Fitting a small helical binder to a Clostridium DUF4158 protein

A surface that mixes oily and polar side chains poses a chemical problem: a binder has to cover the hydrocarbon while offering partners to any polar groups it takes away from water. Our target, a DUF4158 domain-containing protein from an unclassified Clostridium, presents such a surface. All structures and binding effects here are computed and, however plausible, remain unmeasured.

The target, possibly one domain of the protein: MIKDFNLNLRELQLVYNKSNEAKIGFAVLYKYLQNYGKFPESKEAVSEKSIEFIAKQLKIDGKTYLNYDFNSRNAFFHKEQIREELCFREYSKNDMESIKE

The starting binder, 71 residues long: NEEEEEERNRYFEIAAELYEALISSGTITSIEELRKELSKAMKENGIPAKLGVELADLFINIAELEEEAAQ

Predicted structure:
């Protein structure tokens, strides 16, 4: 669904720091893993409407997504960063719940 | 470079907190007022003018999309 690609302010911060050419691709990898538990197998796994929605949130040209290569060295580092970010956030939440006891 | 990215991240966090505070205050009556108050608050918090314009444009765009989605 299109709202699976809604960027909250924290997610927006992470995406904003990427080059314009990488912003949409990074956002796709991040939100897809977050919502579906795996990276997309191809760029076509995400609808054009979802891509345009991400682009509108970022105020950039949706066509920049065409230039993002999921198999590039850059994308490899992005995937590693995303795994660490999502894993680290889950651990921090669990620690906070334990303390509240 | 990494130093500039870290400083932009810190300013982004400050601006995001200011934006959320303005939205939740219940005192803002229009998108135009939100932009003015956010820009003022960012300046008062030491965010450089050029970056402040970029962040205001970004957050105002988000506010407009959220208003549109609420219809």
């Amino acid at each position: 669904m299109i709202k699976d690609f809604n960027l909250n302010l924290r997610e927006l911060q992470l995406v904003y720091n990427k080059s314009n050419e990488a912003k949409i691709g990074f956002a796709v990898l991040y939100k897809y893993l977050q919502n579906y538990g795996k990276f997309p197998e191809s760029k076509e796994a995400v609808s054009e409407k979802s891509i345009e929605f991400i682009a509108k949130q970022l105020k950039i040209d949706g066509k920049t997504y065409l230039n993002y290569d999921f198999n590039s060295r850059n994308a490899f580092f992005h995937k590693e960063q995303i795994r660490e970010e999502l894993c680290f956030r889950e651990y921090s939440k669990n620690d906070m719940e334990s303390i509240k006891e | 470079n990494e130093e500039e990215e870290e400083e932009r991240n810190r300013y982004f966090e400050i601006a995001a907190e200011l934006y959320e505070a303005l939205i939740s205050s219940g005192t803002i009556t229009s998108i135009e007022e939100l932009r003015k108050e956010l820009s003022k608050a960012m300046k008062e918090n030491g965010i450089p003018a050029k970056l402040g314009v970029e962040l205001a444009d970004l957050f105002i765009n988000i506010a407009e999309l959220e208003e549109e989605a609420a219809q």

The site is mostly helical, comprising target leucines L9, L12 and L58, tyrosine Y16, amides Q13, N17 and Q57, and lysines K56 and K59, the last in a loop. The binder meets it with its first and third helices. Each step makes replacements in the baseline, the best design so far. Residues belong to the binder unless marked as the target's.

Problem: E7 has no lasting target contact, while N9 hydrogen-bonds to target N17 and, through a backbone interaction, target Q13. Does E7→R/N9→D cost any predicted binding?

Solution: No, it holds, and the baseline stays. R7 also finds no partner. D9 keeps only the bond to target N17, which suggests aspartate is a workable substitute for the amide.

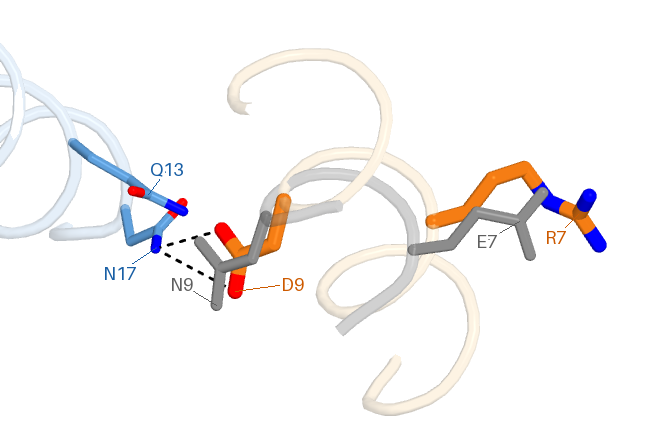
E7→R/N9→D near target Q13 and N17, with old side chains gray, new ones orange and target residues blue. Here and below, any dashes link polar atoms that lie close in one sampled model; the text counts only contacts that most of the models share.

Problem: F12, beside N9 on the first helix, rests against target L12, Q13 and Y16. In the model, does N9→T/F12→M tighten or loosen the complex?

Solution: Neither, so the baseline stands. T9 only grazes target N17, M12 reaches the same residues as phenylalanine, and D57 settles against target K59. Flexible, oily methionine seems able to stand in for the ring.

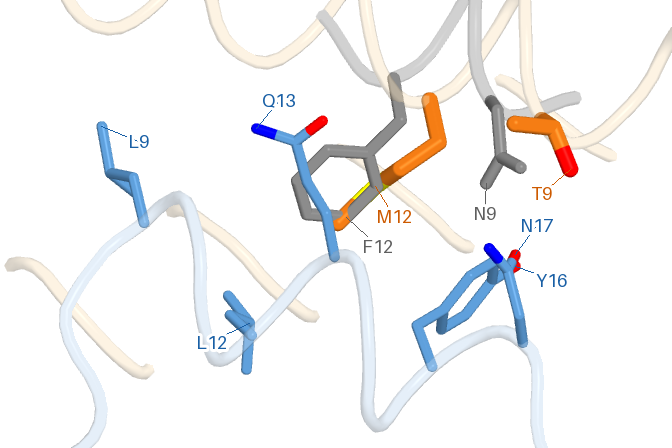
N9→T/F12→M with target L12, Q13, Y16 and N17.

Problem: E5 brushes target N17, and F12 covers target L12, Q13 and Y16. True or false: E5→A/F12→M changes predicted binding very little.

Solution: True, and neither is kept. A5 loses touch with the target, M12 again fills in, and A16 meets target Q13. The glutamate probably contributes little.

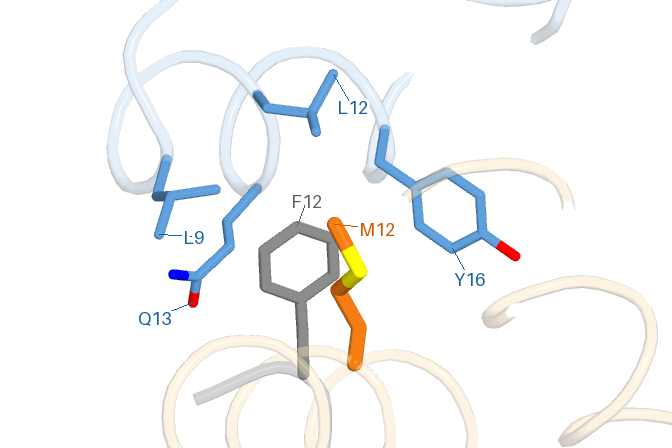
F12→M among target L9, L12, Q13 and Y16.

Problem: N9 bonds to target Q13 and N17, and F59 leans on target L9. Is N9→G/F59→I worth synthesizing for tighter binding?

Solution: No, it is predicted to bind worse. G9 loses the hydrogen bonds. I59 still meets target L9, but packing shifts, with E20 leaving that leucine and L58 leaving target L12. Since threonine at 9 is tolerated without those bonds, glycine's weak helix preference or the branched isoleucine may be the trouble.

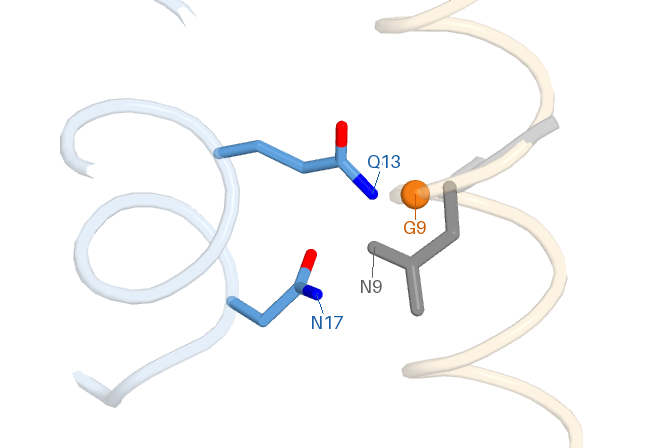
N9→G beside target Q13 and N17.

Problem: F12 touches target L12, Q13 and Y16, and L58 touches target L12, Y16 and L58. Which way does F12→W/L58→V shift predicted affinity?

Solution: Neither way, and the baseline remains. W12 keeps phenylalanine's partners, while the shorter V58 reaches only target Y16. Y19 and I62 lose packing, but N9 bonds further with target Q13 and E68 forms a salt bridge with target K56, so gains may offset losses.

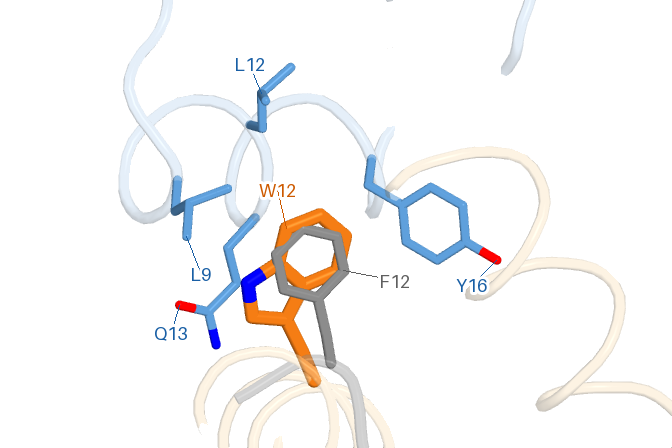
F12→W against target L9, L12, Q13 and Y16.

Problem: E5 and N9 sit by target N17, while N61 hydrogen-bonds to the backbone of target K56 and Q57 and lies against target K59. With E5→R/N9→D/N61→H, would modelled binding get stronger?

Solution: No, it would weaken greatly, leaving no reliable placement for the binder. D9 is tolerated in the first step, so suspicion falls on the other replacements. A histidine ring may be unable to reproduce asparagine's backbone bonds.

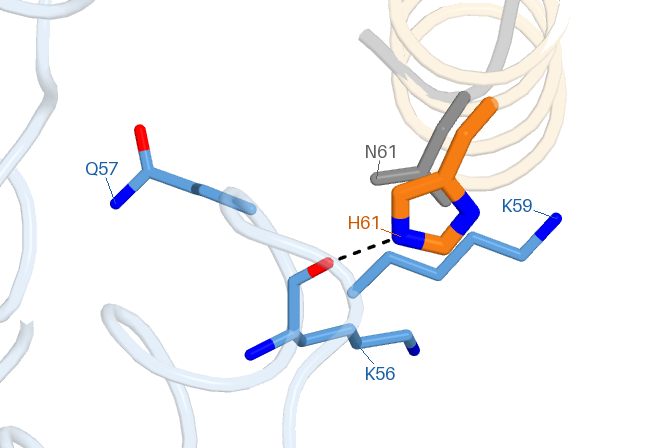
N61→H near target K56, Q57 and K59.

Problem: N9 bonds to target Q13 and N17, and A16 just reaches target L9. Does N9→D/A16→K cost any predicted binding?

Solution: No, it gains, and this becomes the baseline. D9 keeps asparagine's bonds, K16 lies against target L9, and E68 pairs with target K56. Lysine's hydrocarbon stem can cover a leucine that alanine scarcely reaches. With D9 showing no gain earlier, K16 is the likelier contributor, though it is not tested alone.

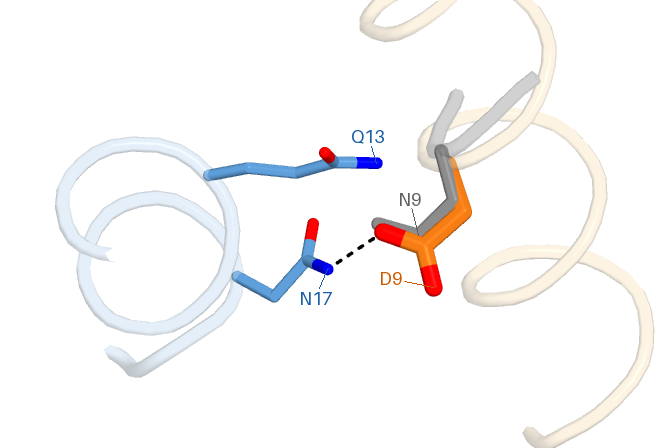
N9→D with target Q13 and N17.

Problem: Y19 sits against target L9, and L58 against target L12 and Y16. Does Y19→L/L58→F tighten or loosen the modelled complex?

Solution: It loosens it drastically, and the model cannot settle on an arrangement. Both positions stay hydrophobic, so shape is the likely issue: phenylalanine may crowd the interface, or leucine may fall short of tyrosine's reach.

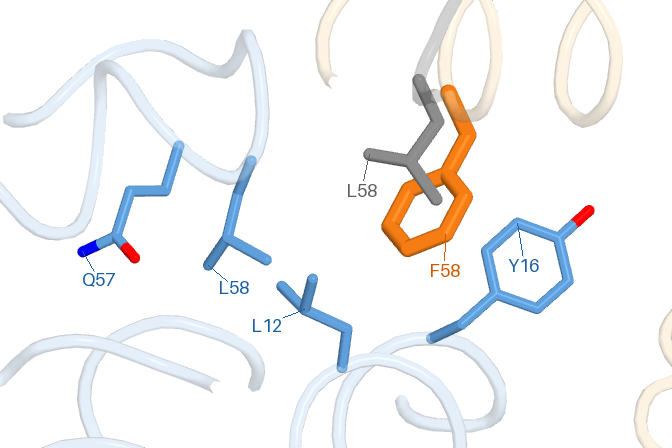
L58→F among target L12, Y16, Q57 and L58.

Problem: K16 covers target L9, and V53 has no regular target partner. True or false: K16→Q/V53→E changes predicted binding very little.

Solution: False; it deteriorates sharply, with no dependable docking. Glutamine gives up lysine's charge and some length, while a glutamate at 53 might disturb the binder's own fold. Either could be responsible.

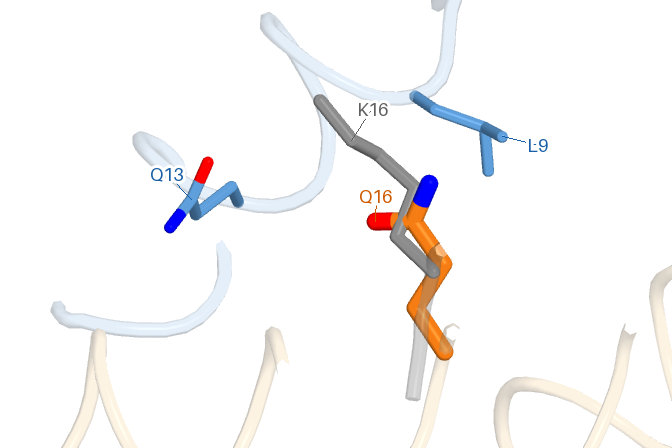
K16→Q beside target L9 and Q13.

Problem: L51 skims target Y16, and L65 lies along target K56 and Q57. Is L51→V/L65→F worth making for tighter binding?

Solution: No, it is expected to bind far worse. V51 still skims target Y16, and F65 adds target F53. However, D9 loses its bond to target Q13, I62 leaves target Q57, and R8, now bonded to the backbone of target Y16, approaches the like charge of target K23. The bulky ring may be displacing the binder.

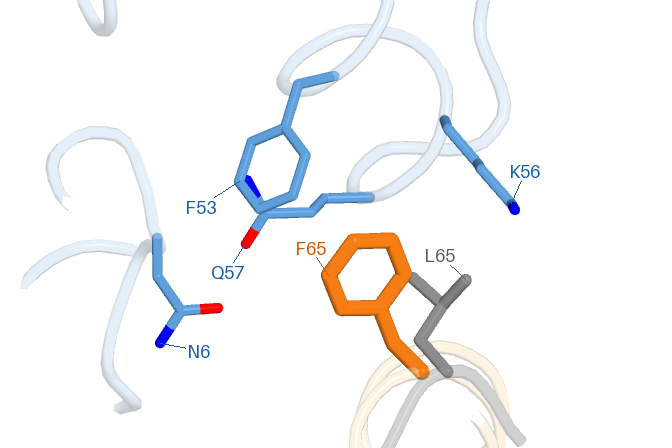
L65→F near target F53, K56 and Q57.

Problem: E20 contacts target L9, D57 grazes target K59, N61 bonds to the target backbone, and E68 pairs with target K56. Which way does E20→M/D57→Y/N61→L/E68→I move predicted affinity?

Solution: Steeply downward, and no trustworthy complex emerges. Leucine's side chain cannot hydrogen-bond, and two acids near target lysines disappear. Lost polar pairing is a plausible cause, though no single replacement can be blamed.

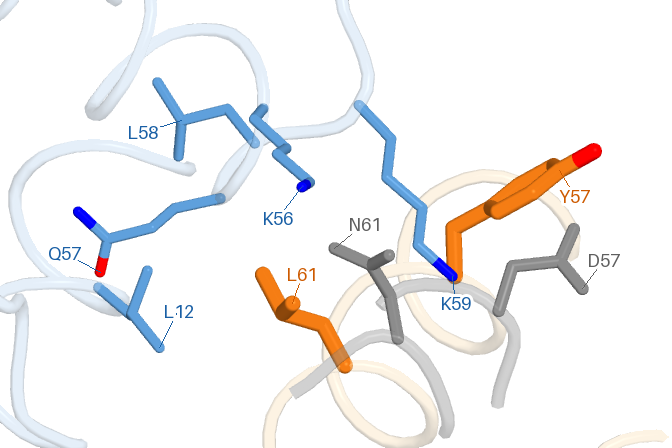
D57→Y/N61→L by target K56, Q57 and K59.

Problem: D9 bonds to target Q13 and N17, E13 brushes target Q13, E20 contacts target L9, and E54 hydrogen-bonds to target Y16. Would D9→Q/E13→R/E20→H/E54→M strengthen predicted binding?

Solution: No, it would be much weaker, with the binder's position left uncertain. Methionine is a poor partner for a tyrosine hydroxyl, and removing four acids may matter beside a lysine-bearing site.

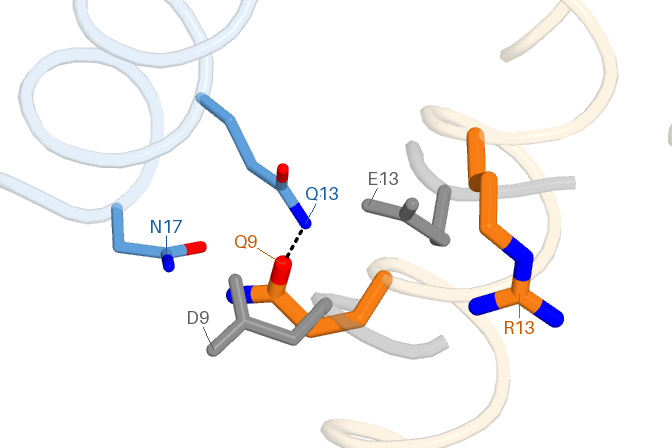
D9→Q/E13→R near target Q13 and N17.

Problem: Y19 meets target L9, D57 skims target K59, L58 covers target L12 and Y16, and L65 flanks target K56 and Q57. Does Y19→V/D57→I/L58→N/L65→F cost predicted binding?

Solution: Yes, a great deal, and the model finds no convincing fit. N58 puts an amide where hydrocarbon sat, V19 is much smaller than tyrosine, and F65 recurs from an earlier loss. Any of these could contribute.

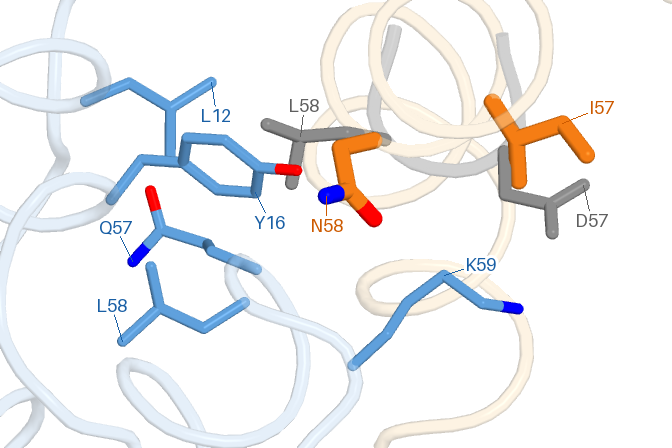
D57→I/L58→N, laid onto the earlier design's pose, with target L12, Y16, L58 and K59.

Problem: I62 nestles against target L12 and Q57, and L65 against target K56 and Q57. In the model, does I62→T/L65→I tighten or loosen the complex?

Solution: It loosens it. T62 makes only glancing contact with target L7, L12 and Q57, while I65 trades target K56 for target F53. A smaller, more polar residue at 62 probably leaves the patch poorly covered.

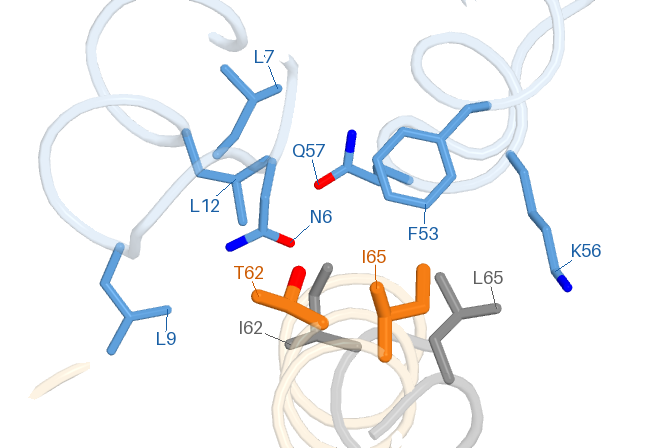
I62→T/L65→I with target L7, L12, F53, K56 and Q57.

Problem: F12 covers target L12, Q13 and Y16, L51 grazes target Y16, and L65 meets target K56 and Q57. True or false: F12→Q/L51→W/L65→Y changes predicted binding very little.

Solution: False; it falls heavily, and no credible arrangement remains. Glutamine lacks the oily character shared by the residues tolerated at 12, and the two large rings may add crowding.

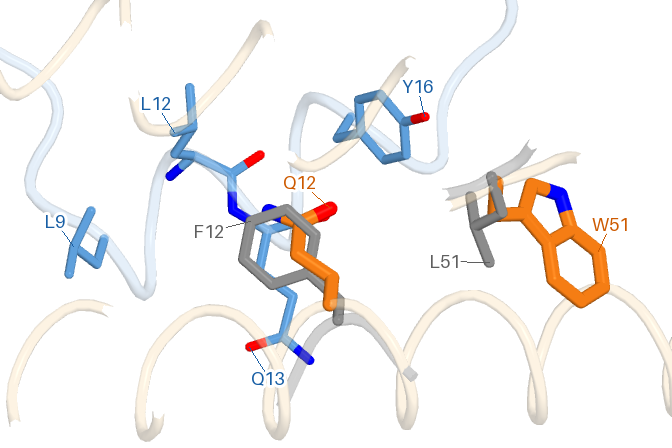
F12→Q/L51→W, laid onto the earlier design's pose, with target L9, L12, Q13 and Y16.

Problem: K16 and E20 both lie against target L9. Is K16→D/E20→L worth synthesizing for tighter binding?

Solution: No, predicted binding is far worse, and the placement is unreliable. Leucine should suit a leucine neighbor, so aspartate is the likelier problem: it reverses the charge and lacks lysine's long stem.

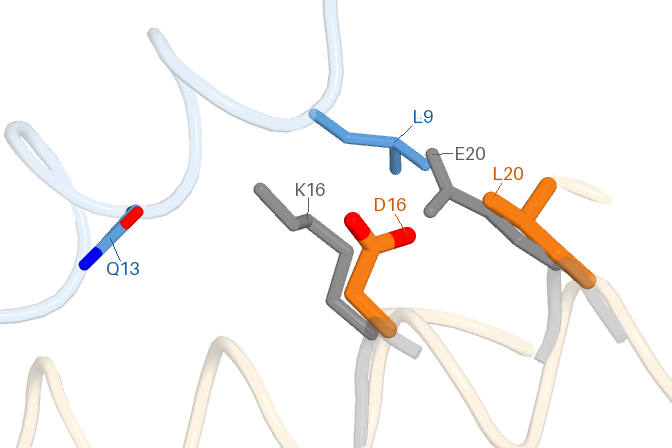
K16→D/E20→L beside target L9 and Q13.

Problem: N61 bonds to the backbone of target K56 and Q57, and I62 contacts target L12 and Q57. Which way does N61→L/I62→A shift predicted affinity?

Solution: Far downward. L61 touches target Q57 and L58 without hydrogen bonds, and A62 hardly reaches target L9 and L12. Although E5 pairs with target K18, D9, F12 and Y19 each lose an interaction. Weakening the third helix's hold appears to unsettle the first helix too.

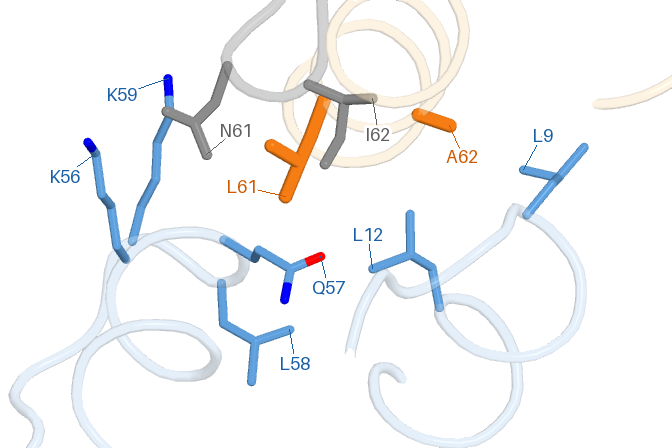
N61→L/I62→A among target L9, L12, K56, Q57, L58 and K59.

Problem: E20 contacts target L9, L51 skims target Y16, and S39 and M42, on the second helix, have no lasting target contact. Would E20→L/S39→A/M42→I/L51→I strengthen modelled binding?

Solution: Yes, and all four enter the baseline. L20 now meets target L9, I51 still skims target Y16, and A39 and I42 stay clear of the target. Matching leucine with leucine is an appealing explanation, though the others may help the fold. L20's presence here also strengthens the earlier case against D16.

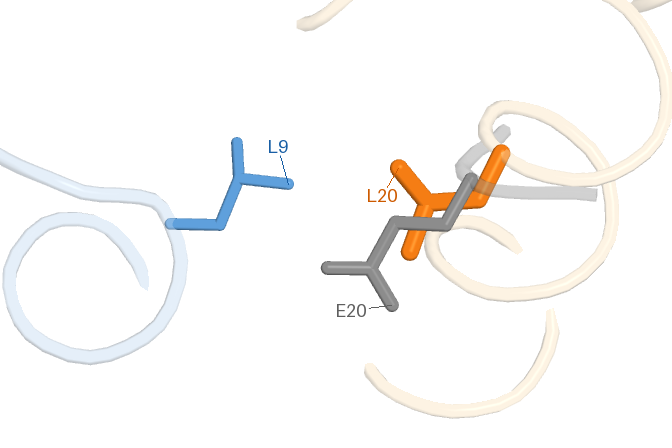
E20→L against target L9.

Problem: In this baseline E5 rests on target N17, E13 brushes target Q13, and F59 leans on target L9. Does E5→R/E13→T/F59→L cost any predicted binding?

Solution: No, it gains, and all three are kept. T13 and K16 now hydrogen-bond to target Q13, and L58 meets target L58, while R5 and L59 only lightly touch their predecessors' partners. Better pairing around target Q13 may explain the gain. R5 is evidently acceptable here, which makes H61 the likelier cause of the earlier loss.

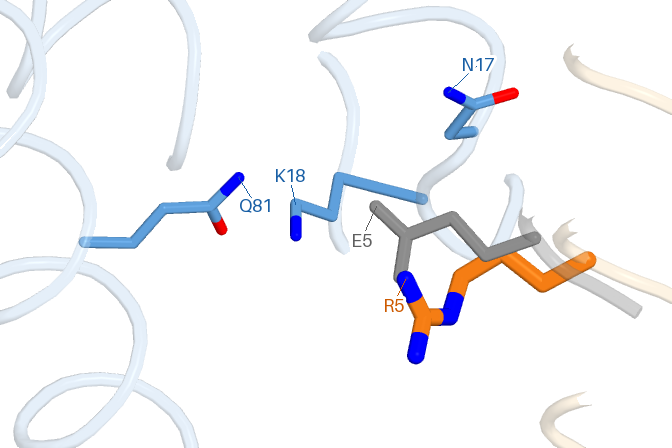
E5→R near target N17, K18 and Q81.

This last baseline is the best design overall, with a confidently modelled interface and far better predicted binding than the start: NEEEREERDRYFTIAKELYLALISSGTITSIEELRKELAKAIKENGIPAKIGVELADLLINIAELEEEAAQ

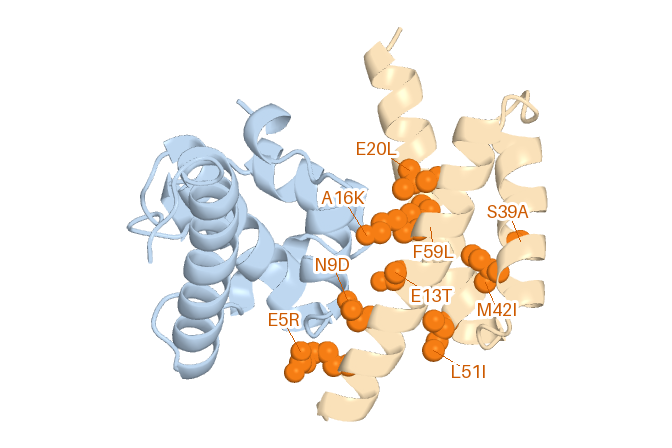
The final complex, target pale blue and binder pale orange, with side chains that differ from the start as orange spheres.

What does this target want? Every step combines replacements, so individual preferences are inferences. The predictions favor hydrocarbon around target L9, supplied by K16's stem, Y19 and L20. Against target L12 and Y16 they favor a sizeable hydrophobic residue at 12 (phenylalanine, methionine or tryptophan) and an aliphatic one at 58, with L55 and R8 also flanking the tyrosine. I62 and L65 suit the stretch around target Q57.

Around this packing, the predictions favor well-placed polar groups: D9, T13 and K16 for target Q13, D9 also for target N17, E54 for target Y16, and N61 for the backbone of target K56 and Q57. They disfavor variants that replace N61, shrink I62, put a ring at 58 or 65, bring a polar amide to 12 or 58, or trade K16 for aspartate or glutamine.